# Minibinder design review: rice probable aldehyde oxidase 3

The target is the FAD-binding PCMH-type domain of probable aldehyde oxidase 3 from Oryza sativa subsp. japonica.

Target sequence: VVVTGDGWFHPKSVEEFHRLFDSNLFDERSVKIVASNTGSGVYKDQDLHDKYINISQIPELSAINRSSKGVEIGAVVSISQAIDILSDGGAVFRKIADHLSKVASPFVRNTATIGGNIIMAQRLSFSSDIATVLLAAGSTVTIQVAAKRMCITLEEFLKQPPCDSRTLLVSISIPDWGSDDGITFQTFRAAPR

Starting binder sequence: MTEEEEKIVEERVELARRIVAKIKKSPGDKVRTTLYFPLDSDYPFLLVRPIPDGPDEIEVIVL

Predicted starting complex, target first:
């Protein structure tokens, strides 16, 4: 376990991440999980945190895996990368990419990652435009709590209380609705207010 | 859920049913429709998939 003198930890694996909590190096209730590739940017909420864990250097969290079942996108993959990957897929994937391109506002850019957006949606119990399209596509998430890895639906994840700092969102998986004839995935304008 | 919210849900379901009717190639086609929306969004999402042997149905998920 590597501890920096500036109150930051930079685990290089999911195993290192979990070992930090066994090391009694910080108060779990006051540590903040961040994904920052610059090292100079710090996202802070209203509460002061004594320690930060930057998960952006964990290779598994940056992975993108395509298979016959769909696309698995690591939690620290940027929104821009997610758009690029999905744009190169079947019709449902391209529709998701188009939607993300339209709703990526300056506020979303502060998180810069697909996993960060999902965590914020859970924490605030609300209408992330990104979470909504992923829900509509039938997405699942892979989370790890201590040594235990679980895959649950995005709907179930968002209904749970906000994750504690020991819980790591590893990836979001989007199923391939592919070439199945008769599948339609679309948005529409609802009645005005 | 409030009466206003119930009205919003009903209106979106009706709109979704009309869209599904246009998607079907034949009136006898069976589909499962899932309608997703946050109440504070004007842009619900619709997923329609064929279910040849199942009941024609709509599932509504309010976010």
């Amino acid at each position: 376990v590597v501890v920096t003198g500036d109150g930051w930890f930079h685990p290089k694996s999911v195993e290192e991440f979990h070992r930090l909590f066994d090391s009694n190096l910080f108060d779990e209730r006051s540590v903040k999980i961040v994904a920052s590739n610059t090292g100079s940017g710090v996202y802070k909420d209203q509460d002061l945190h004594d320690k930060y864990i930057n998960i952006s250097q964990i290779p598994e969290l940056s992975a993108i895996n395509r298979s016959s079942k769909g696309v698995e996108i690591g939690a620290v993959v940027s929104i821009s990368q997610a758009i690029d990957i999905l744009s190169d897929g079947g019709a449902v994937f391209r529709k998701i990419a188009d939607h993300l391109s339209k709703v990526a506002s300056p506020f979303v850019r502060n998180t810069a990652t697909i996993g960060g957006n999902i965590i914020m949606a859970q924490r605030l119990s609300f209408s992330s435009d990104i979470a909504t399209v992923l829900l509509a596509a039938g997405s699942t998430v892979t989370i790890q709590v201590a040594a235990k890895r679980m895959c649950i639906t995005l709907e179930e994840f968002l209904k749970q209380p906000p994750c504690d700092s020991r819980t790591l969102l590893v990836s979001i998986s989007i199923p391939d609705w592919g070439s199945d004839d008769g599948i339609t995935f679309q948005t529409f304008r609802a009645a005005p207010r | 859920m409030t009466e206003e919210e119930e009205k919003i849900v009903e209106e979106r379901v009706e709109l979704a049913r009309r869209i599904v009717a246009k998607i079907k190639k034949s009136p006898g086609d069976k589909v499962r429709t899932t309608l997703y929306f946050p109440l504070d969004s004007d842009y619900p999402f619709l997923l329609v998939r064929p279910i040849p042997d199942g009941p024609d149905e709509i599932e509504v998920i309010v976010l």

All structures and binding changes here are computed predictions, not laboratory measurements.

## 1. Ile19Val and Val48Leu

The template, the best design so far, is initially the starting binder. Its first-helix Ile19 rests against target Phe188, and its second-strand Val48 forms a backbone hydrogen bond with target Thr184.

The short version for this pair: likely worse binding. The candidate has no reliable modelled pose to explain why, and the template stays.

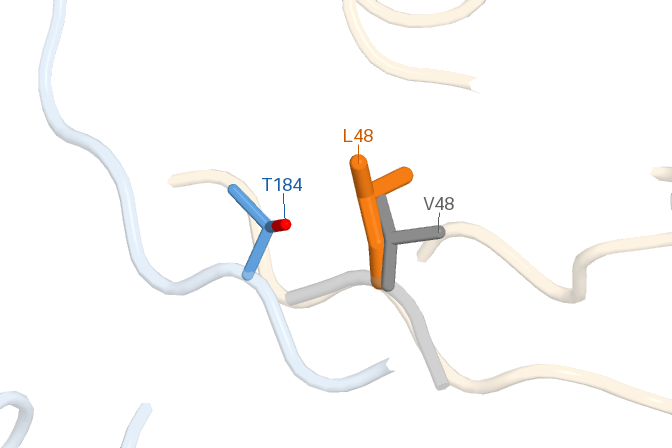
Val48Leu beside target Thr184, with the old side chain gray, the new one orange and target residues blue, as in all close-ups. In every panel, a dashed line is a polar contact in that particular model; the discussion ignores those that don't recur across predictions.

## 2. Phe45Arg and Leu47Met

In the binder's second strand, Phe45 nestles among target His99, Thr132, Val133, Ala136, Phe185 and Thr187, while Leu47 meets target Trp177 and Phe185.

Once these replacements are introduced, predicted binding weakens, and both are dropped. The pose is uncertain, but burying arginine's charge in a largely nonpolar pocket could be costly.

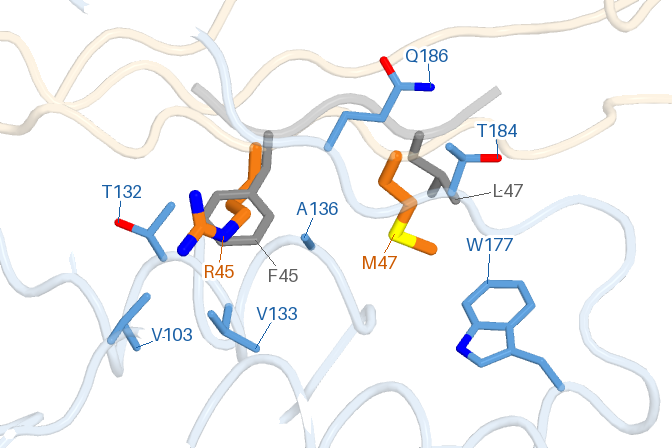
Phe45Arg and Leu47Met with target Thr132, Val133, Ala136 and Trp177.

## 3. Asp40Glu and Leu46Gly

The binder's loop residue Asp40 has a backbone hydrogen bond to target Arg193. Its Leu46 pairs backbones with target Gln186 and leans on Phe188.

This candidate's affinity is estimated to be lower than the template's, so it is discarded. No dependable placement emerges. Glycine may loosen the strand as well as removing side-chain packing.

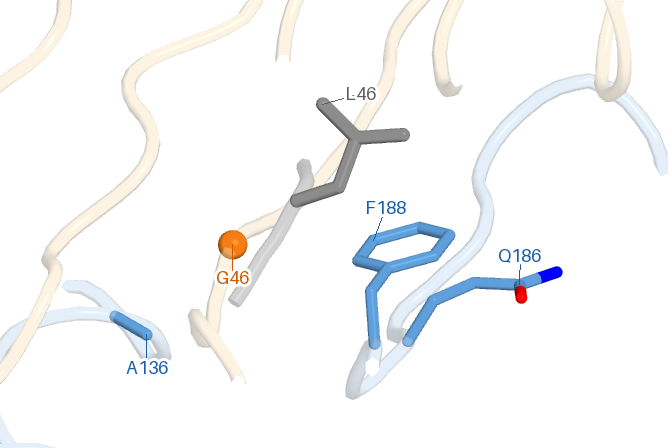
Leu46Gly with target Gln186 and Phe188.

## 4. Ile19Gln and Leu46Val

Binder Ile19 and Leu46 both touch target Phe188, from helix and strand respectively.

In short, binding is likely worse, and the template stands. The model cannot place the candidate with confidence. Polar glutamine and shorter valine may together cover the aromatic ring less well.

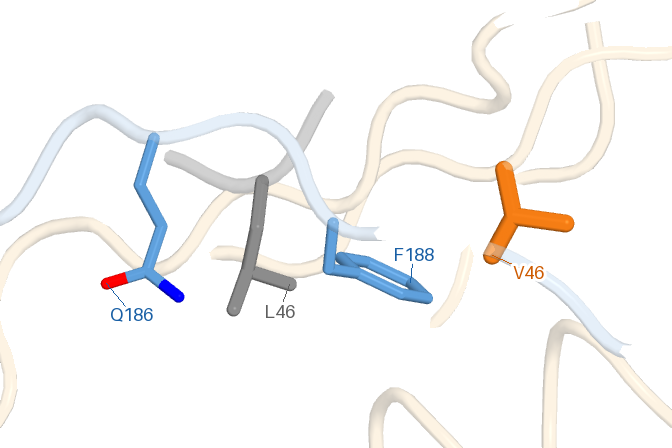
Leu46Val, laid onto the earlier design's pose, with target Gln186 and Phe188.

## 5. Tyr36Trp, Pro38Ser, Asp42Gln and Phe45Asn

On the binder's first strand, Tyr36 contacts target Leu135 and Ala136, and Pro38 contacts Thr132. Binder Asp42 forms salt bridges with target Arg189 and Arg193 and pairs backbones with Ala190, while binder Phe45 fills the pocket.

With these changes, the design becomes a weaker binder in the model and is set aside. Its pose is unresolved. Losing the charge pairing and the pocket's ring are both plausible causes.

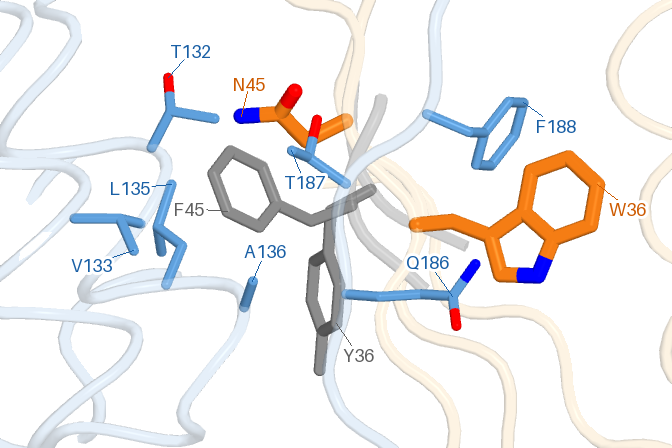
Phe45Asn and Tyr36Trp, laid onto the earlier design's pose, with target Thr132, Val133, Leu135 and Ala136.

## 6. Tyr36Glu and Phe45Val

Binder Tyr36 and Phe45 both lie against the target helix carrying Ala136.

Estimated affinity falls below the template's, and neither replacement is kept. There is no trustworthy pose, though valine might underfill the pocket and glutamate is a poor chemical match for target Leu135.

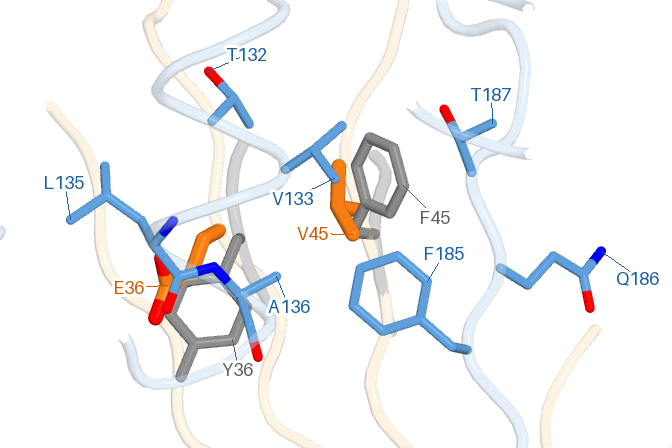
Phe45Val and Tyr36Glu with target Val133, Leu135 and Ala136.

## 7. Leu46Val and Arg49Tyr

Along the binder's second strand, Leu46 touches target Gln186 and Phe188, and Arg49 lies against target Trp177.

The verdict is likely worse binding, leaving the template unchanged. The docking is again uncertain. Valine at 46 may lack reach, but both candidates carrying it also have another replacement.

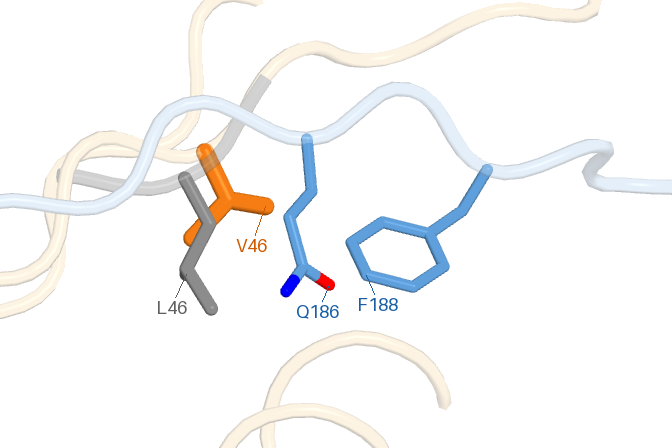
Leu46Val with target Gln186 and Phe188.

## 8. Leu35Val and Asp42Met

The binder's first-strand Leu35 touches target Phe188, and its loop residue Asp42 pairs with target Arg189 and Arg193.

Once both are replaced, the binder is expected to hold less tightly, and the candidate is dropped. No firm pose results. Neutral methionine cannot form salt bridges, which may contribute.

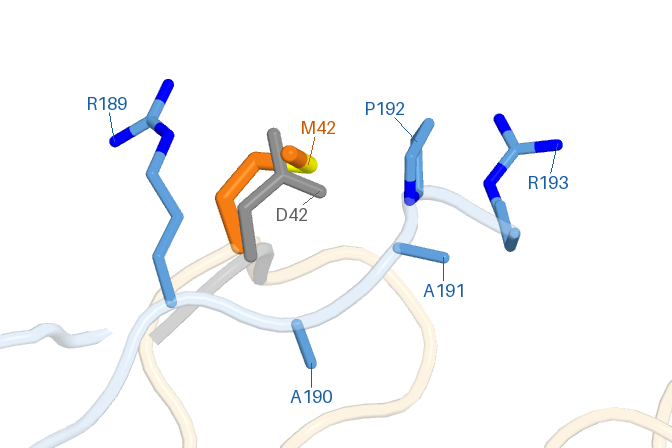
Asp42Met with target Arg189, Ala190 and Arg193.

## 9. Leu15Ala, Pro38Asn, Pro44Leu and Leu63Arg

The binder's helical Leu15 meets target Phe188, and its Pro38 meets target Thr132. Binder Pro44 has backbone hydrogen bonds with target Thr187 and Phe188 and rests on Phe188 and Ala190. The binder's last residue, Leu63, contacts target Thr132 and Leu135.

Affinity is estimated to be far higher than the template's, and this candidate becomes the new template.

Binder Asn38 now hydrogen-bonds to target Asp129 and Thr132. Leu44 keeps the contacts with target Phe188 and Ala190 but loses the Thr187 bond. Arg63 shifts to target Leu158, and Ala15 makes no steady contact. Elsewhere, binder Glu11 gains a salt bridge with target Arg193, and binder Tyr43 reaches target Val103 and Asp129. Binder Leu35 leaves target Phe188, and binder Phe45 leaves target Phe185.

Asparagine may suit its polar neighbours, and leucine supplies the backbone NH that proline lacks, which could steady the strand. No single replacement can be credited.

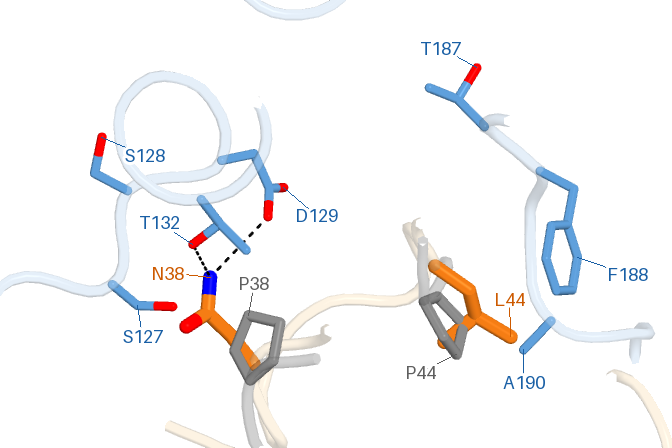
Pro44Leu and Pro38Asn with target Asp129, Thr132, Phe188 and Ala190.

## 10. Leu46Met and Arg63Glu

Binder Leu46 lies against target Gln186 and Phe188, and binder Arg63 against target Leu158.

In brief, binding is likely worse, so the template is retained. Met46 preserves leucine's contacts, whereas Glu63 only grazes target Ser127. Binder Leu35 regains target Phe188, and binder Asp40 loses a hydrogen bond to target Ser127. The charge reversal at 63 is the likelier cause, since it gives up the Leu158 contact.

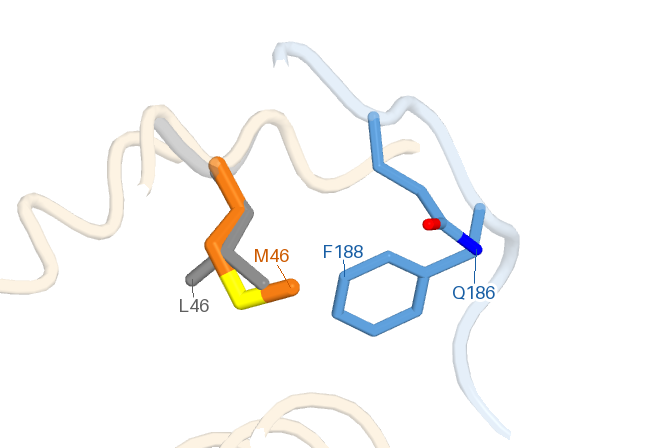
Leu46Met with target Gln186 and Phe188.

## 11. Tyr36Ile, Asp42Val, Leu47Thr and Arg49Gln

Binder Tyr36 covers target Leu135 and Ala136, and binder Asp42 bonds with target Arg189 and Ala190. Binder Leu47 and Arg49 share target Trp177, also touching Phe185 and Ile183 respectively.

With this set in place, predicted binding becomes much weaker, and the template stays. No credible pose is found. Losing a salt bridge while shrinking several packing side chains may remove too much support.

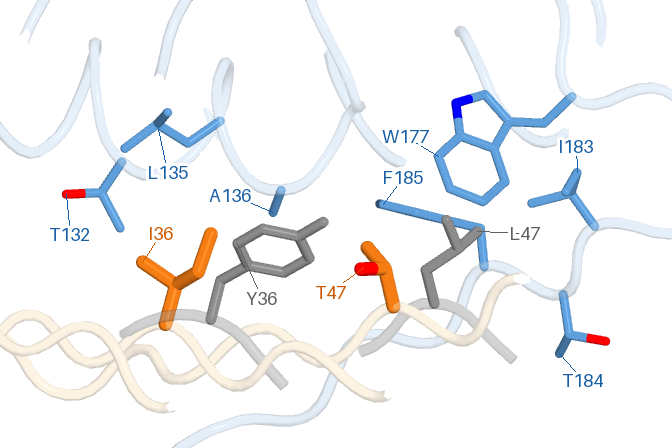
Leu47Thr and Tyr36Ile with target Leu135, Ala136, Trp177 and Phe185.

## 12. Tyr43Trp, Phe45Trp, Arg49Lys and Arg63Asp

Binder Tyr43 contacts target His99, Val103, Asp129 and Arg189, next to the pocket holding binder Phe45. Binder Arg49 meets target Trp177 and Ile183, and binder Arg63 meets target Leu158.

The candidate's computed affinity is far below the template's, and it is discarded. Its placement is unreliable. The tryptophans may crowd the site, and position 63 again turns acidic.

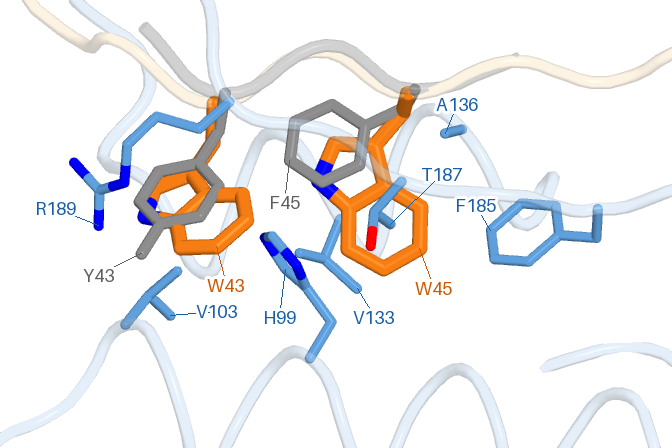
Phe45Trp and Tyr43Trp with target His99, Val103, Val133 and Arg189.

## 13. Tyr43Gln, Phe45Tyr, Leu46His and Arg63Ile

Binder Tyr43 and Phe45 flank target His99, while binder Leu46 packs against target Phe188 and binder Arg63 against target Leu158.

The short version: likely much worse binding, and nothing carries forward. The pose is indeterminate. Adding polar groups to the central strand, including a hydroxyl in the pocket, may disrupt packing.

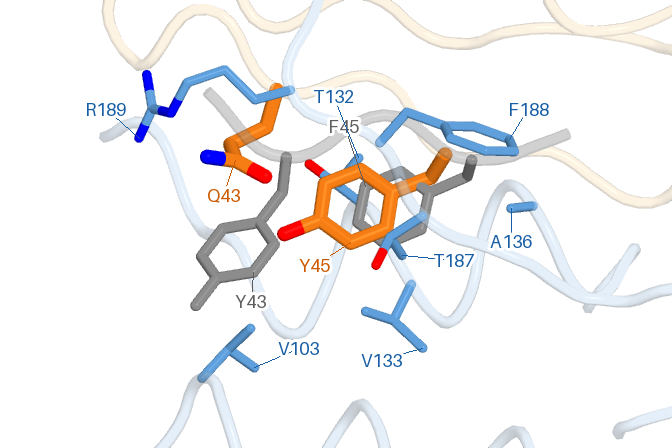
Phe45Tyr and Tyr43Gln with target Val103, Thr132, Val133 and Arg189.

## 14. Ile19Ala and Leu47Met

The binder's helical Ile19 contacts target Phe188, and its strand residue Leu47 contacts target Trp177 and Phe185.

Once this pair is introduced, the design is predicted to bind much more tightly and becomes the template.

Ala19 only brushes target Gln186 and Phe188, while Met47 keeps leucine's partners. Binder Phe45 gains target Asp129, and binder Arg63 hydrogen-bonds to the backbone of target Ala121. Flexible methionine may fit the aromatic patch well, and a smaller helix residue may let the binder settle. Neither is tested alone, and methionine's unfavorable showing in candidate 2 may reflect the accompanying Phe45Arg.

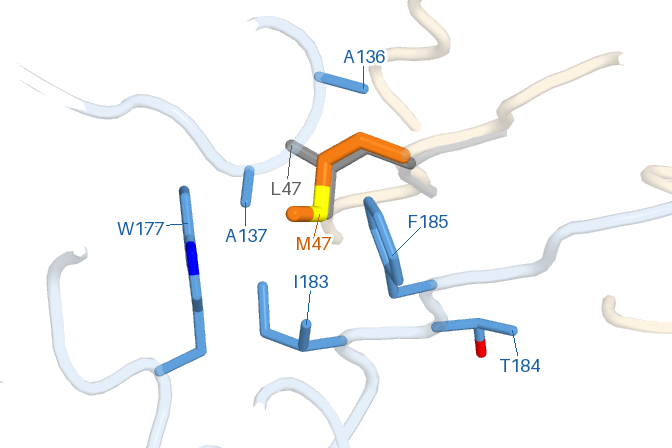
Leu47Met with target Trp177 and Phe185.

## 15. Lys25Arg and Leu46Met

The binder's loop residue Lys25 has no lasting target contact. Its Leu46 pairs backbones with target Gln186 and rests on Phe188.

Estimated affinity is higher than the template's, so both replacements carry forward. Arg25 still makes no steady contact, while Met46 keeps leucine's interactions and adds packing against target Gln186. Binder Val48 now packs against target Thr184, and binder Phe45 loses target Ala136. Methionine's reach may help, though candidate 10 suggests that any benefit depends on the surrounding sequence.

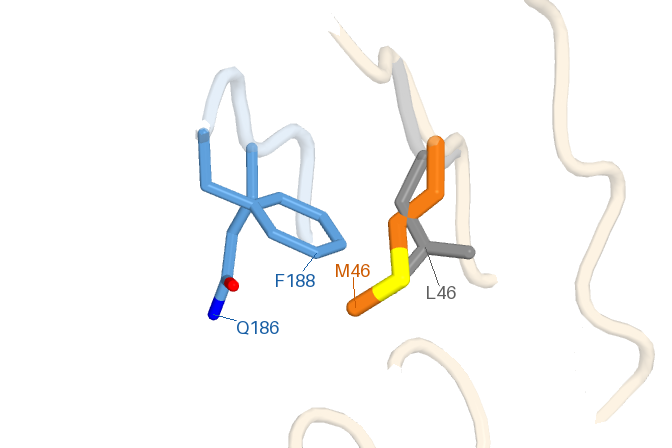
Leu46Met with target Gln186 and Phe188.

## 16. Arg12Met and Phe45Leu

The binder's helical Arg12 touches target Ala190, and its Phe45 sits among target His99, Asp129, Thr132, Val133 and Thr187.

In short, binding is likely far worse, and the template stands. No convincing pose emerges. Leucine may not fill the pocket as a flat ring does, although Arg12Met could also contribute.

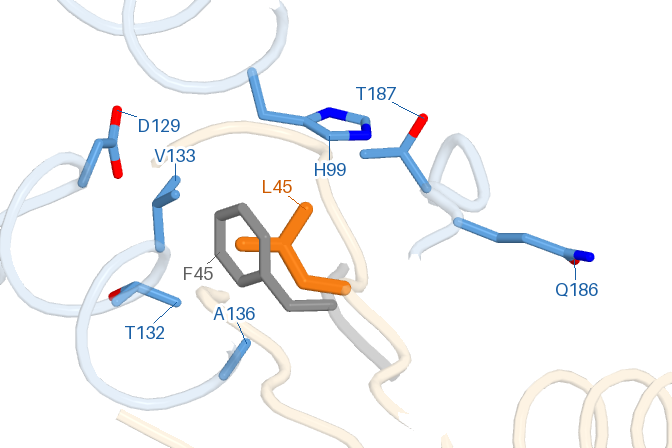
Phe45Leu with target His99, Asp129, Thr132, Val133 and Thr187.

## The best design

Candidate 15 is the best overall, with a confidently modelled interface and far better predicted binding than the start. It carries Leu15Ala, Ile19Ala, Lys25Arg, Pro38Asn, Pro44Leu, Leu46Met, Leu47Met and Leu63Arg.

Final binder sequence: MTEEEEKIVEERVEAARRAVAKIKRSPGDKVRTTLYFNLDSDYLFMMVRPIPDGPDEIEVIVR

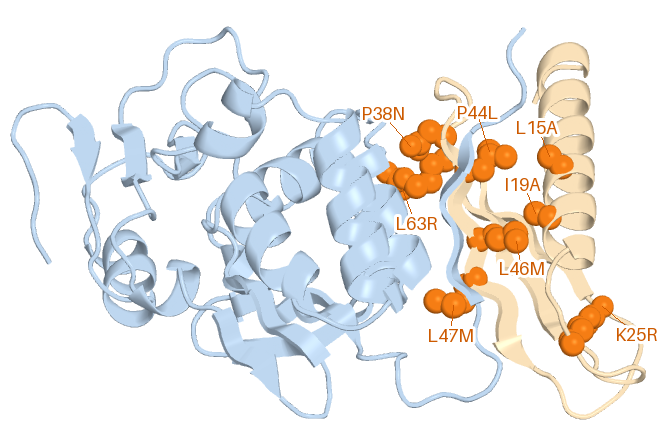
The whole final complex, with the target pale blue, the binder pale orange and side chains that differ from the start as orange spheres.

## What the target wants

The predictions favor a binder strand running along the target's, with binder positions 42, 44, 46 and 48 pairing backbones with target Ala190, Phe188, Gln186 and Thr184. Nonpolar side chains suit this stretch: leucine at 44 and methionine at 46 against target Phe188, and methionine at 47 against target Trp177 and Phe185. Phenylalanine at 45 appears central, since every candidate replacing it fares worse, though always alongside other changes.

Around this core, the models favor binder Tyr36 over target Leu135, Tyr43 by target His99 and Val103, and Arg49 on target Trp177. Polar support comes from binder Asn38, Asp40 and Ser41 along target Ser127 to Thr132, from binder Asp42 and Glu11 opposite target Arg189 and Arg193, and from binder Arg63 at target Ala121. Alanine suffices at binder helix positions 15 and 19.

On this evidence from combined replacements, the predictions argue against altering binder Phe45, neutralizing Asp42, shortening the side chain at 46, making 46 or 47 polar, or placing an acid at 63.